The surface our binder covers is a patchwork of helices and loops, where methionines, leucines and aromatic rings lie among charged side chains. It belongs to a lipid/polyisoprenoid-binding YceI-like domain-containing protein from Flavobacteriaceae.

Here is the target: MKKSFINLFAVLLIITVTTNGSAQKLITKTGNIKFQASMPTYEDVSAENKSVSAILEQSTGDFAALVLIKGFRFKTALMEEHFNENYMESEKFSKATLKGKISDLDVSKITNTSKNFTLKGDLTIHGKTKPVTLLVKVSKAANGVNINGSFEVKPEDFDIEIPNLVRKKIADKVKIEYNFSLIK

And here is our starting design, a three-helix minibinder of 72 residues: MSEREREIRAGVFILAFFLDKYMKPGRSVDEIVEDMMKDIRRYFRELGKPLDEEGERIAREAARGLVEEARQ

Modelled complex:
């Protein structure tokens, strides 16, 4: 009987500590990321992932996002198969991540008017990690904040080769757009 | 150039991101193009715009141009 009460007390203590820490976090599991490779013609190659996870620690500005590569959708299943198999090697490198910190963010002072902040962090794509500095836009949401913006990456910086068939005809950068509604 | 021909050529060019896998050493241009046509046909089927005989001729010509340019 003493063992059972001690175990229950330890479980309650763990839950209390966890919920206190979690009360300072804003989270999404339905974040949106779009990317497109610019082409000189009428049409771009683009994809969208609507199941991106992100977390913001309000007290520190610590920010993380996790992207499952197989969550990207293209116009056709053919394009999705080749993206995962031939470019991203998603069986081996299943996720992309951003881990960083948003400087000078006070969530209590965020309004409906978007304001710019600096995010510094480490971006991991295809098993390769690069430091990044991003300008992020933050605004008030019903139960938290919206974080959105865009940036460019060079696929070759992450050991993702641009195909020879298109190498001379496209830009060497891919535009990434993101939109996160983070809530308690 | 007709609007349809322009659309087919643009689709082949978009799809070229994914056709590079057929560019293996020691293969003829004809062999490479015929393998690419399998994916090109599938692409247009998945768009709901399957290629007819004229469309296949246009697509094959576009694919050949990409392969020949890439091998120069």
């Amino acid at each position: 009987m003493k063992k059972s009460f001690i175990n229950l007390f330890a479980v309650l203590l763990i839950i209390t500590v966890t919920t206190n820490g979690s009360a300072q976090k804003l989270i999404t599991k339905t974040g949106n990321i779009k990317f497109q490779a610019s082409m000189p013609t009428y049409e771009d190659v683009s994809a969208e992932n609507k199941s991106v996870s992100a977390i913001l620690e309000q007290s520190t500005g610590d920010f993380a996002a996790l992207v499952l590569i197989k969550g990207f959708r293209f116009k056709t299943a053919l394009m999705e198969e080749h993206f995962n198999e031939n470019y991203m090697e998603s069986e081996k490198f299943s996720k992309a991540t951003l881990k960083g910190k948003i400087s000078d963010l006070d969530v209590s002072k965020i309004t409906n008017t978007s304001k710019n902040f600096t995010l510094k962090g480490d971006l991991t794509i295809h098993g390769k990690t690069k430091p990044v500095t991003l300008l992020v836009k933050v605004s008030k949401a019903a139960n938290g904040v919206n974080i959105n913006g865009s940036f460019e990456v060079k696929p070759e910086d992450f050991d993702i080769e641009i195909p020879n068939l298109v190498r001379k005809k496209i830009a060497d950068k891919v535009k990434i757009e993101y939109n996160f509604s983070l809530i308690k | 150039m007709s609007e349809r021909e322009r659309e087919i050529r643009a689709g082949v060019f978009i799809l070229a991101f994914f056709l590079d896998k057929y560019m293996k050493p020691g293969r003829s241009v004809d062999e490479i193009v015929e393998d690419m046509m399998k994916d090109i046909r599938r692409y247009f089927r998945e768009l709901g715009k399957p290629l007819d005989e004229e469309g296949e001729r246009i697509a094959r010509e576009a694919a050949r141009g990409l392969v020949e340019e890439a091998r120069q």

Keep in mind that every structure and binding outcome here is computed, and none is measured. Each mutant is made from the best design so far, and its mutations carry forward only if it improves on that design.

## Mutant 1: D20N

We begin with the binder carrying D20N, which is predicted to far outperform the starting design in binding the target. On helix 1, the aspartate lies against target P163, N164 and L165, hydrogen bonding to the backbone of the latter two. Asparagine keeps only P163. Some other contacts go too, while binder A10, F13 and I14 pick up target T41, P40 and M79, respectively. Perhaps shedding a charge lets the helix settle more comfortably. We keep D20N.

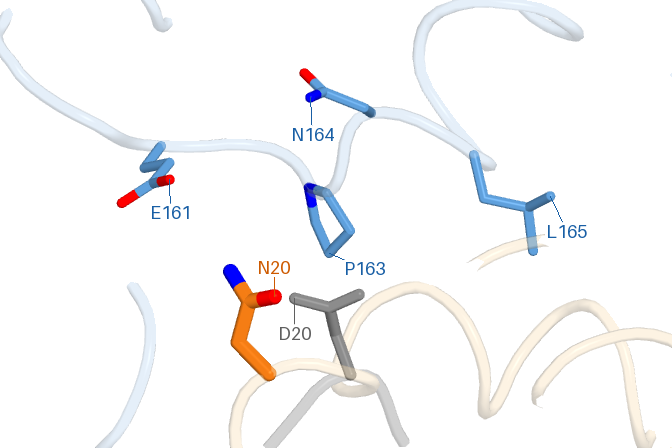
D20N, with the old side chain in gray, the new one in orange, and target E161, P163, N164 and L165 in blue. Dashes in these pictures mark polar contacts in a single prediction; a bond that most other predictions lack is treated as absent in the text.

## Mutant 2: R71L

With R71L in place, the binder roughly matches the best design so far in predicted binding. Neither side chain makes a lasting target contact from this spot on helix 3, which probably explains the indifference. R71 stays.

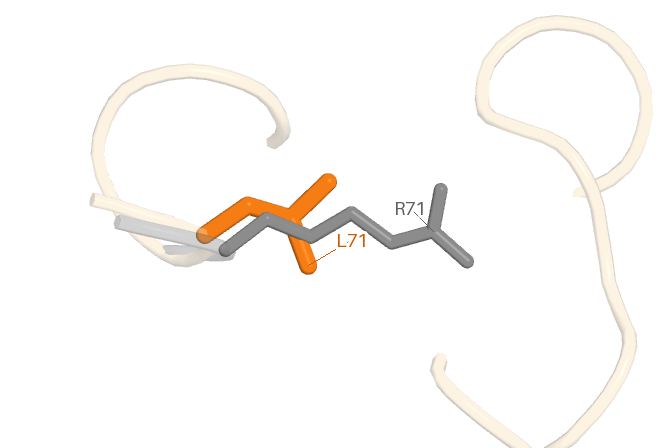
R71L, with no target residue near enough to draw.

## Mutant 3: L66Y and E69H

In comparison to the best design so far, the binder carrying L66Y and E69H shows a large loss of computed affinity. On helix 3, L66 rests on target L165, which tyrosine only grazes. Histidine at 69 still reaches L165 but gives up the glutamate's salt bridge to target K169. Helix 1 loses contacts as well. Either mutation could be responsible, and we keep neither.

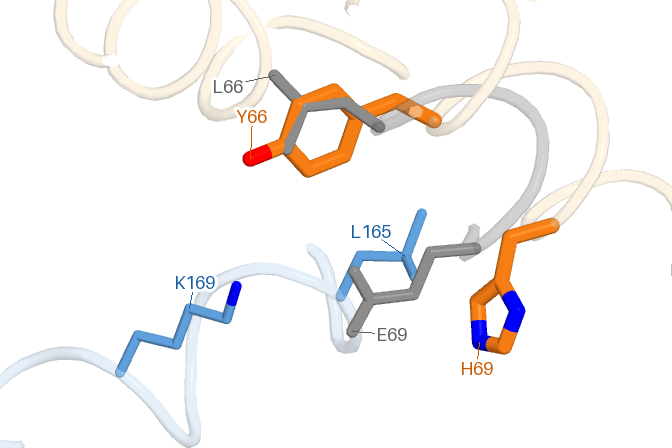
L66Y and E69H beside target L165 and K169.

## Mutant 4: F13V

Now, when it comes to F13V, modelled binding gets worse. The phenylalanine on helix 1 spans target M39, P40, V166 and K169, whereas valine meets only target Y42. A short side chain apparently cannot bridge those two stretches of the target, so F13 stays.

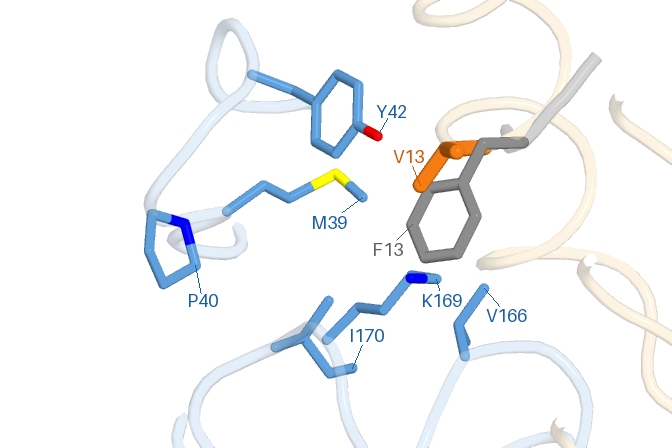
F13V among target M39, P40, Y42, V166, K169 and I170.

## Mutant 5: F17L and I32V

The mutant with F17L and I32V is expected to bind more avidly than the best design so far. On helix 1, F17 touches target M39, V45, Y87, V166 and I170. Leucine retains just M39 and the backbone hydrogen bond to Y87, but binder F13, K21 and A70 gain target I170, N86 and L165, respectively. Position 32, on helix 2, has no stable target contact either way.

A smaller residue at 17 may let its neighbors approach, or valine may adjust the binder's own packing. We can't separate the two, and both carry forward alongside D20N.

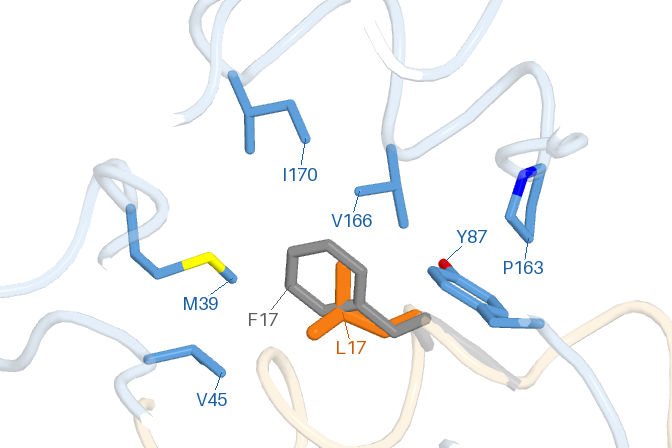
F17L among target M39, V45, Y87, P163, V166 and I170.

## Mutant 6: A16P and L66F

With A16P and L66F in place, predicted binding falls steeply. Position 16 only brushes target P163 and V166 before and after, but proline tends to disrupt a helix. Fittingly, binder F13 loses target P40 and I170, and binder L17 shifts off M39. Meanwhile, phenylalanine at 66 loosens the contact with target L165. Both mutations are plausible culprits, and both are dropped.

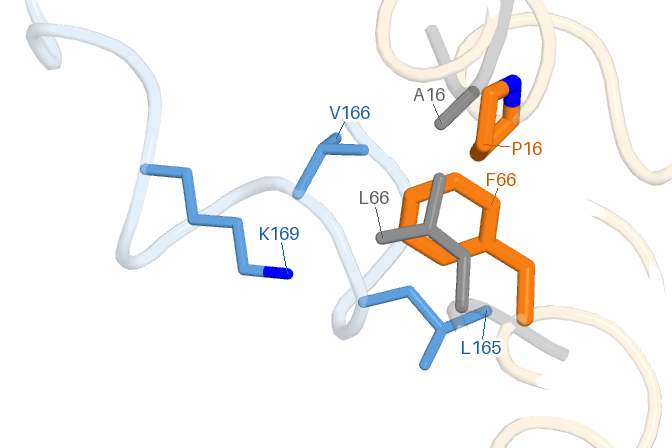
A16P and L66F near target L165, V166 and K169.

## Mutant 7: E7M and F18R

Next is the binder carrying E7M and F18R, which is predicted to fall far short of the best design so far. Both sit on helix 1. Methionine firms up a glancing contact with target Y42. F18 nestles against target M79, H82 and Y87; arginine loses M79 and hydrogen bonds to N86, while binder N20 and K21 lose their packing. Putting a charge in this largely nonpolar spot may be the cost, though the pairing leaves that open.

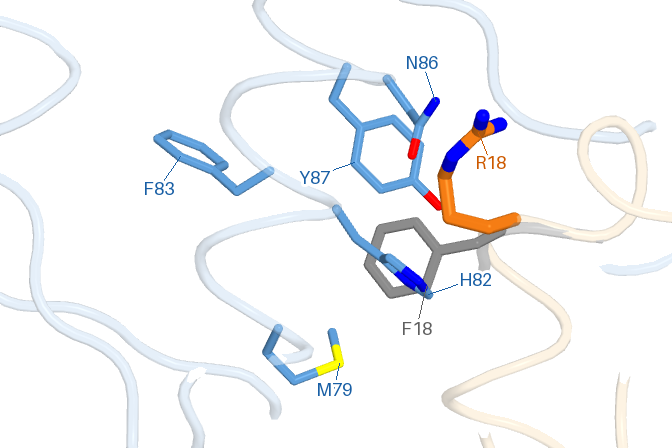
F18R among target M79, H82, F83, N86 and Y87.

## Mutant 8: A10S

With A10S in place, the binder is about level with the best design so far in computed binding. Serine preserves this helix 1 contact with target T41 and adds a hydrogen bond to the backbone of target Y42. That bond may merely repay the cost of taking a hydroxyl out of water. We stay with alanine.

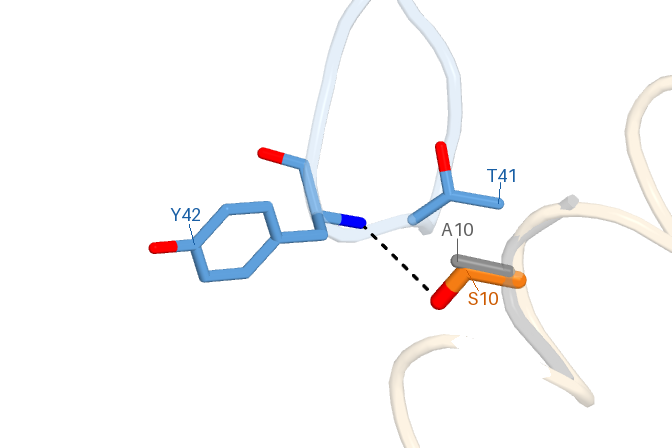
A10S beside target T41 and Y42.

## Mutant 9: I14F

Compared with the best design so far, the binder carrying I14F shows a large loss of predicted affinity. The isoleucine on helix 1 sits against target V45 and M79. Phenylalanine keeps V45 but leaves M79 for target M39, T41 and E43. The ring seems too bulky for the original niche and ends up in more polar company. Touching more residues needn't mean fitting better.

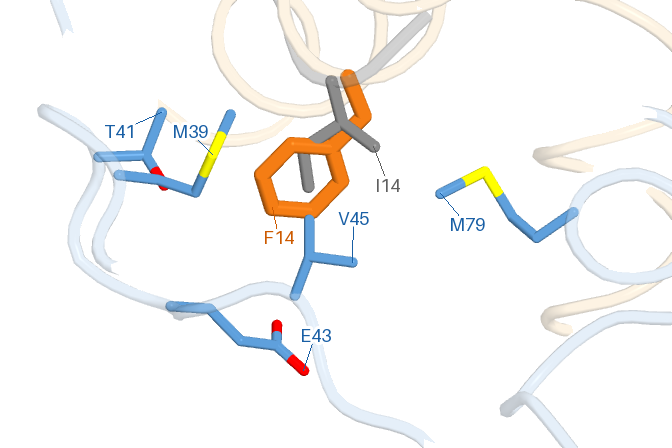
I14F among target M39, T41, E43, V45 and M79.

## Mutant 10: L19D and R42K

When it comes to L19D with R42K, modelled binding gets much worse. Beforehand, L19 on helix 1 covers target P163 and L165, and R42 on helix 2 lies along target L78 and forms a salt bridge with E81. The mutant can't be placed reliably, so we have no new contacts to read. Aspartate would suit that greasy patch poorly, and lysine may not reproduce arginine's reach, but both ideas are inference.

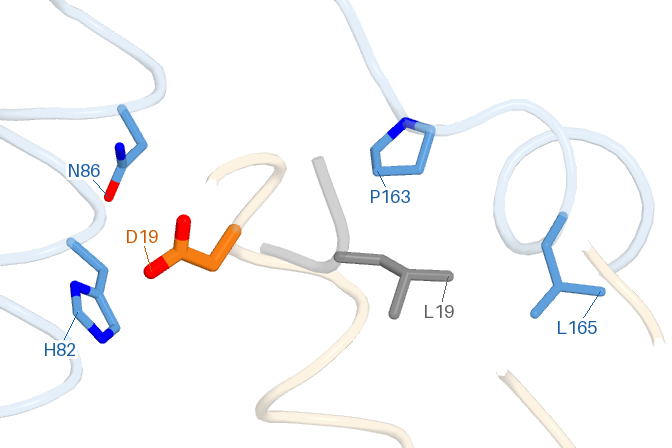
L19D laid onto the earlier design's pose, near target H82, N86, P163 and L165.

## Mutant 11: N20A

The N20A mutant is expected to bind less avidly than the best design so far. Asparagine leans on target P163, while alanine finds no consistent partner, and neighboring binder L19 loses P163 too. So being uncharged is apparently only part of the story at position 20; size or polarity seems to matter as well.

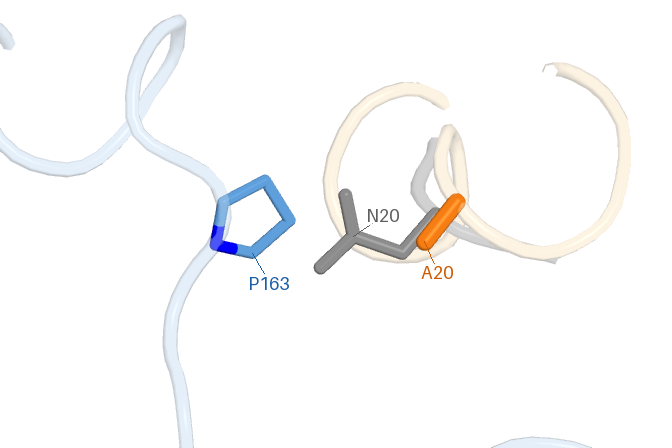
N20A beside target P163.

## Mutant 12: K21Q and Y43K

With K21Q and Y43K in place, computed binding falls sharply. K21 on helix 1 ordinarily meets target H82 and N86, and Y43 on helix 2 covers target T76, L78 and M79. No dependable bound arrangement emerges for the mutant. Trading a broad ring for a charge beside leucine and methionine looks costly, but we can't rule out K21Q.

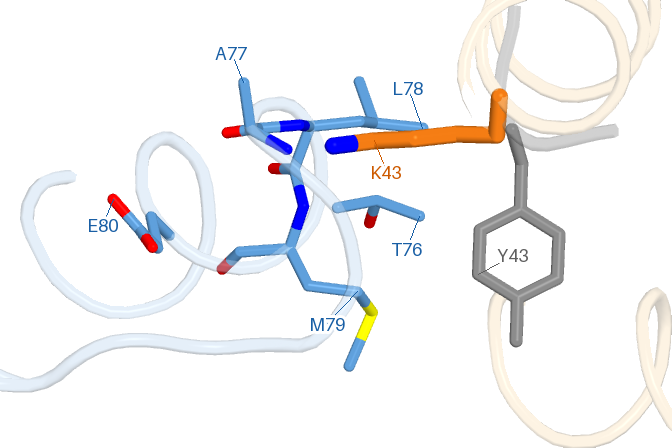
Y43K laid onto the earlier design's pose, near target T76, A77, L78, M79 and E80.

## Mutant 13: A10L

Here we have the binder carrying A10L, which is predicted to underperform the best design so far. Leucine exchanges alanine's contact with target T41 for one with Y42, while binder F13 loses target P40 and binder L17 loses M39. Since serine is tolerated, the likely trouble is bulk nudging helix 1 off this target loop.

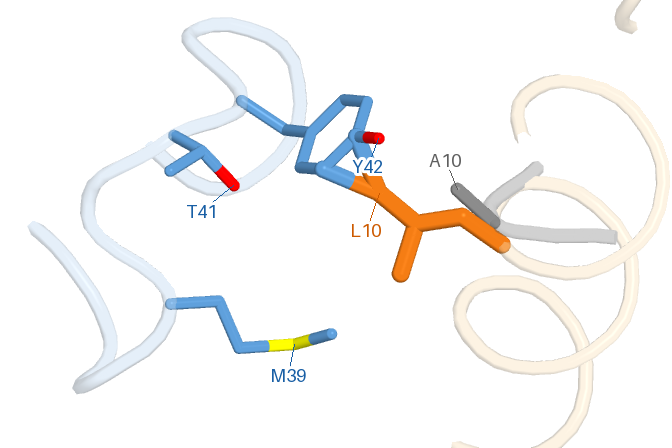
A10L near target M39, T41 and Y42.

## Mutant 14: I14A and L17W

With I14A and L17W in place, the binder trails the best design so far by a wide margin in modelled binding. Alanine only skims target V45 and M79, where isoleucine sits snugly. Tryptophan leaves target M39 and spreads over A37, V45, Y87, I162, P163, V166 and I170, while binder F13 and L19 lose contacts. A gap at 14, crowding at 17, or both could explain this.

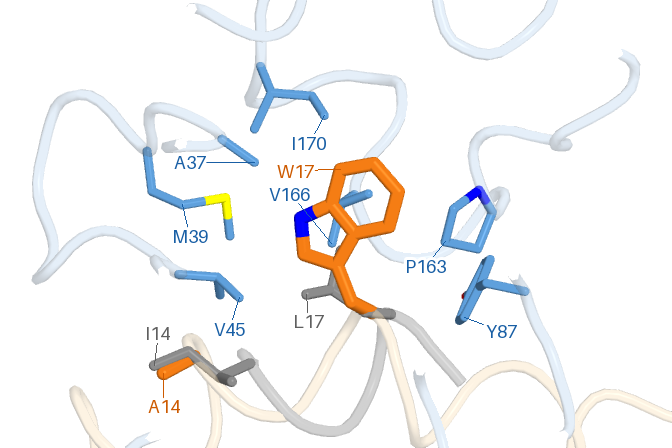
I14A and L17W with target A37, M39, V45, Y87, P163, V166 and I170.

## Mutant 15: R42F and L66Y

In comparison to the best design so far, the binder carrying R42F and L66Y shows a large drop in predicted affinity. Its position on the target is uncertain, so we reason from what is replaced. Phenylalanine cannot make arginine's salt bridge to target E81, and tyrosine may fit target L165 less well than leucine does. How the blame divides is unknown.

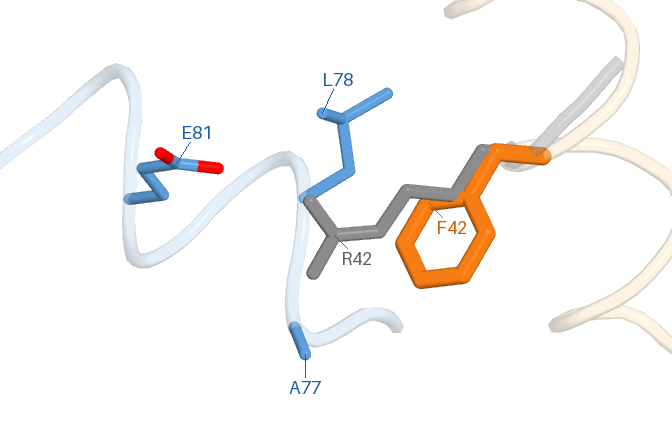
R42F near target A77, L78 and E81.

## Mutant 16: R42Y

Now, when it comes to R42Y alone, computed binding gets much worse. Again there is no trustworthy placement, but this time a single mutation is responsible. Arginine offers a hydrocarbon stem to target L78 and a positive tip to target E81. Tyrosine presumably cannot do both jobs.

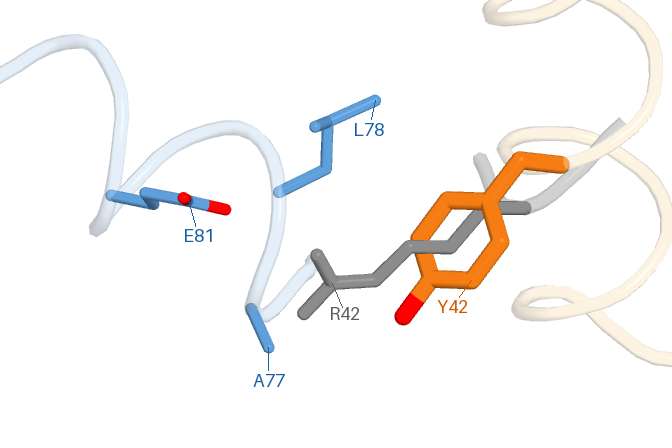
R42Y near target A77, L78 and E81.

## Mutant 17: L17W and L47R

The mutant with L17W and L47R is expected to bind far less avidly than the best design so far. Tryptophan keeps target M39 and adds packing against A37, V45, Y87, I162 and V166. On helix 2, arginine retains leucine's contact with target T76 and gains a salt bridge to D44. Yet binder F13, Y43 and A70 lose target K169, M79 and L165, respectively. The local gains may come at the expense of the wider fit, though neither mutation is tested alone.

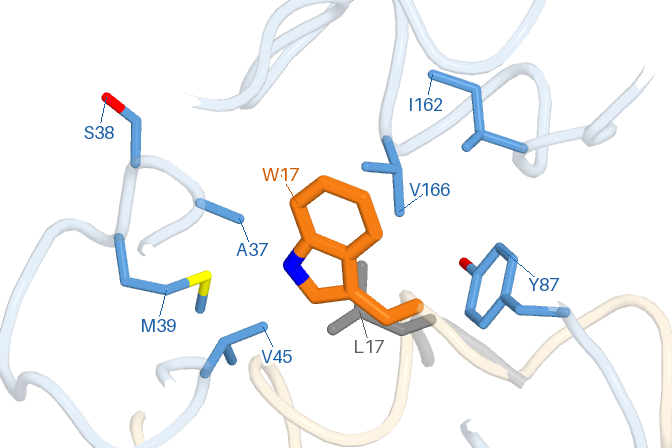
L17W among target A37, S38, M39, V45, Y87, I162 and V166.

## What this target wants

Our best design overall is mutant 5, carrying D20N, F17L and I32V. It is predicted to bind far better than the start, and its interface is modelled with confidence.

Here is its sequence: MSEREREIRAGVFILALFLNKYMKPGRSVDEVVEDMMKDIRRYFRELGKPLDEEGERIAREAARGLVEEARQ

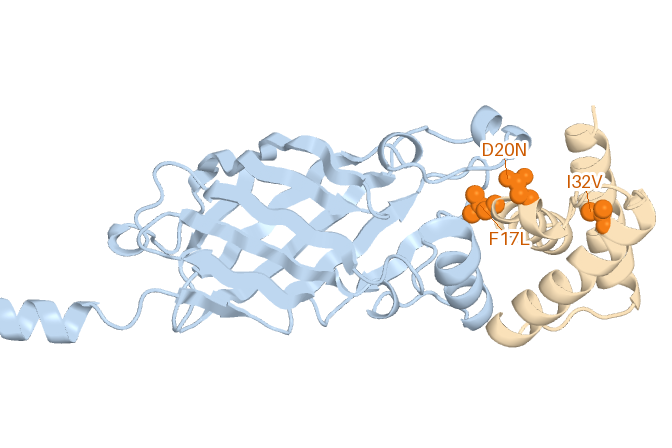
The whole final complex, with the target in pale blue, the binder in pale orange, and the side chains changed by D20N, F17L and I32V as orange spheres.

Along binder helix 1, the predictions favor nonpolar side chains of well-matched size: a ring at 13 for target M39 and P40, isoleucine at 14 for target V45 and M79, and something small at 10, where serine also serves. At 20, beside target P163, they prefer asparagine to both aspartate and alanine. Paired mutations suggest, less directly, keeping binder L17, F18 and L19.

On helix 2, they favor arginine at 42 for target L78 and E81. Binder Y43 covers the adjoining nonpolar patch, while binder D39 and E46, never varied, hydrogen bond to target H82 and to the backbone of A77 and L78, respectively. On helix 3, again judging from pairs, they favor leucine at 66 against target L165 and glutamate at 69 opposite target K169.

The clearest things to avoid in the binder are extra bulk at 10 or 14, shrinking 13, and a ring at 42. Tryptophan at 17, aromatics at 66, proline at 16 and charges at 18, 19 or 43 are suspect too, though each appears only with a second mutation. Above all, the predictions favor side chains that fit their own patch while leaving their neighbors well seated.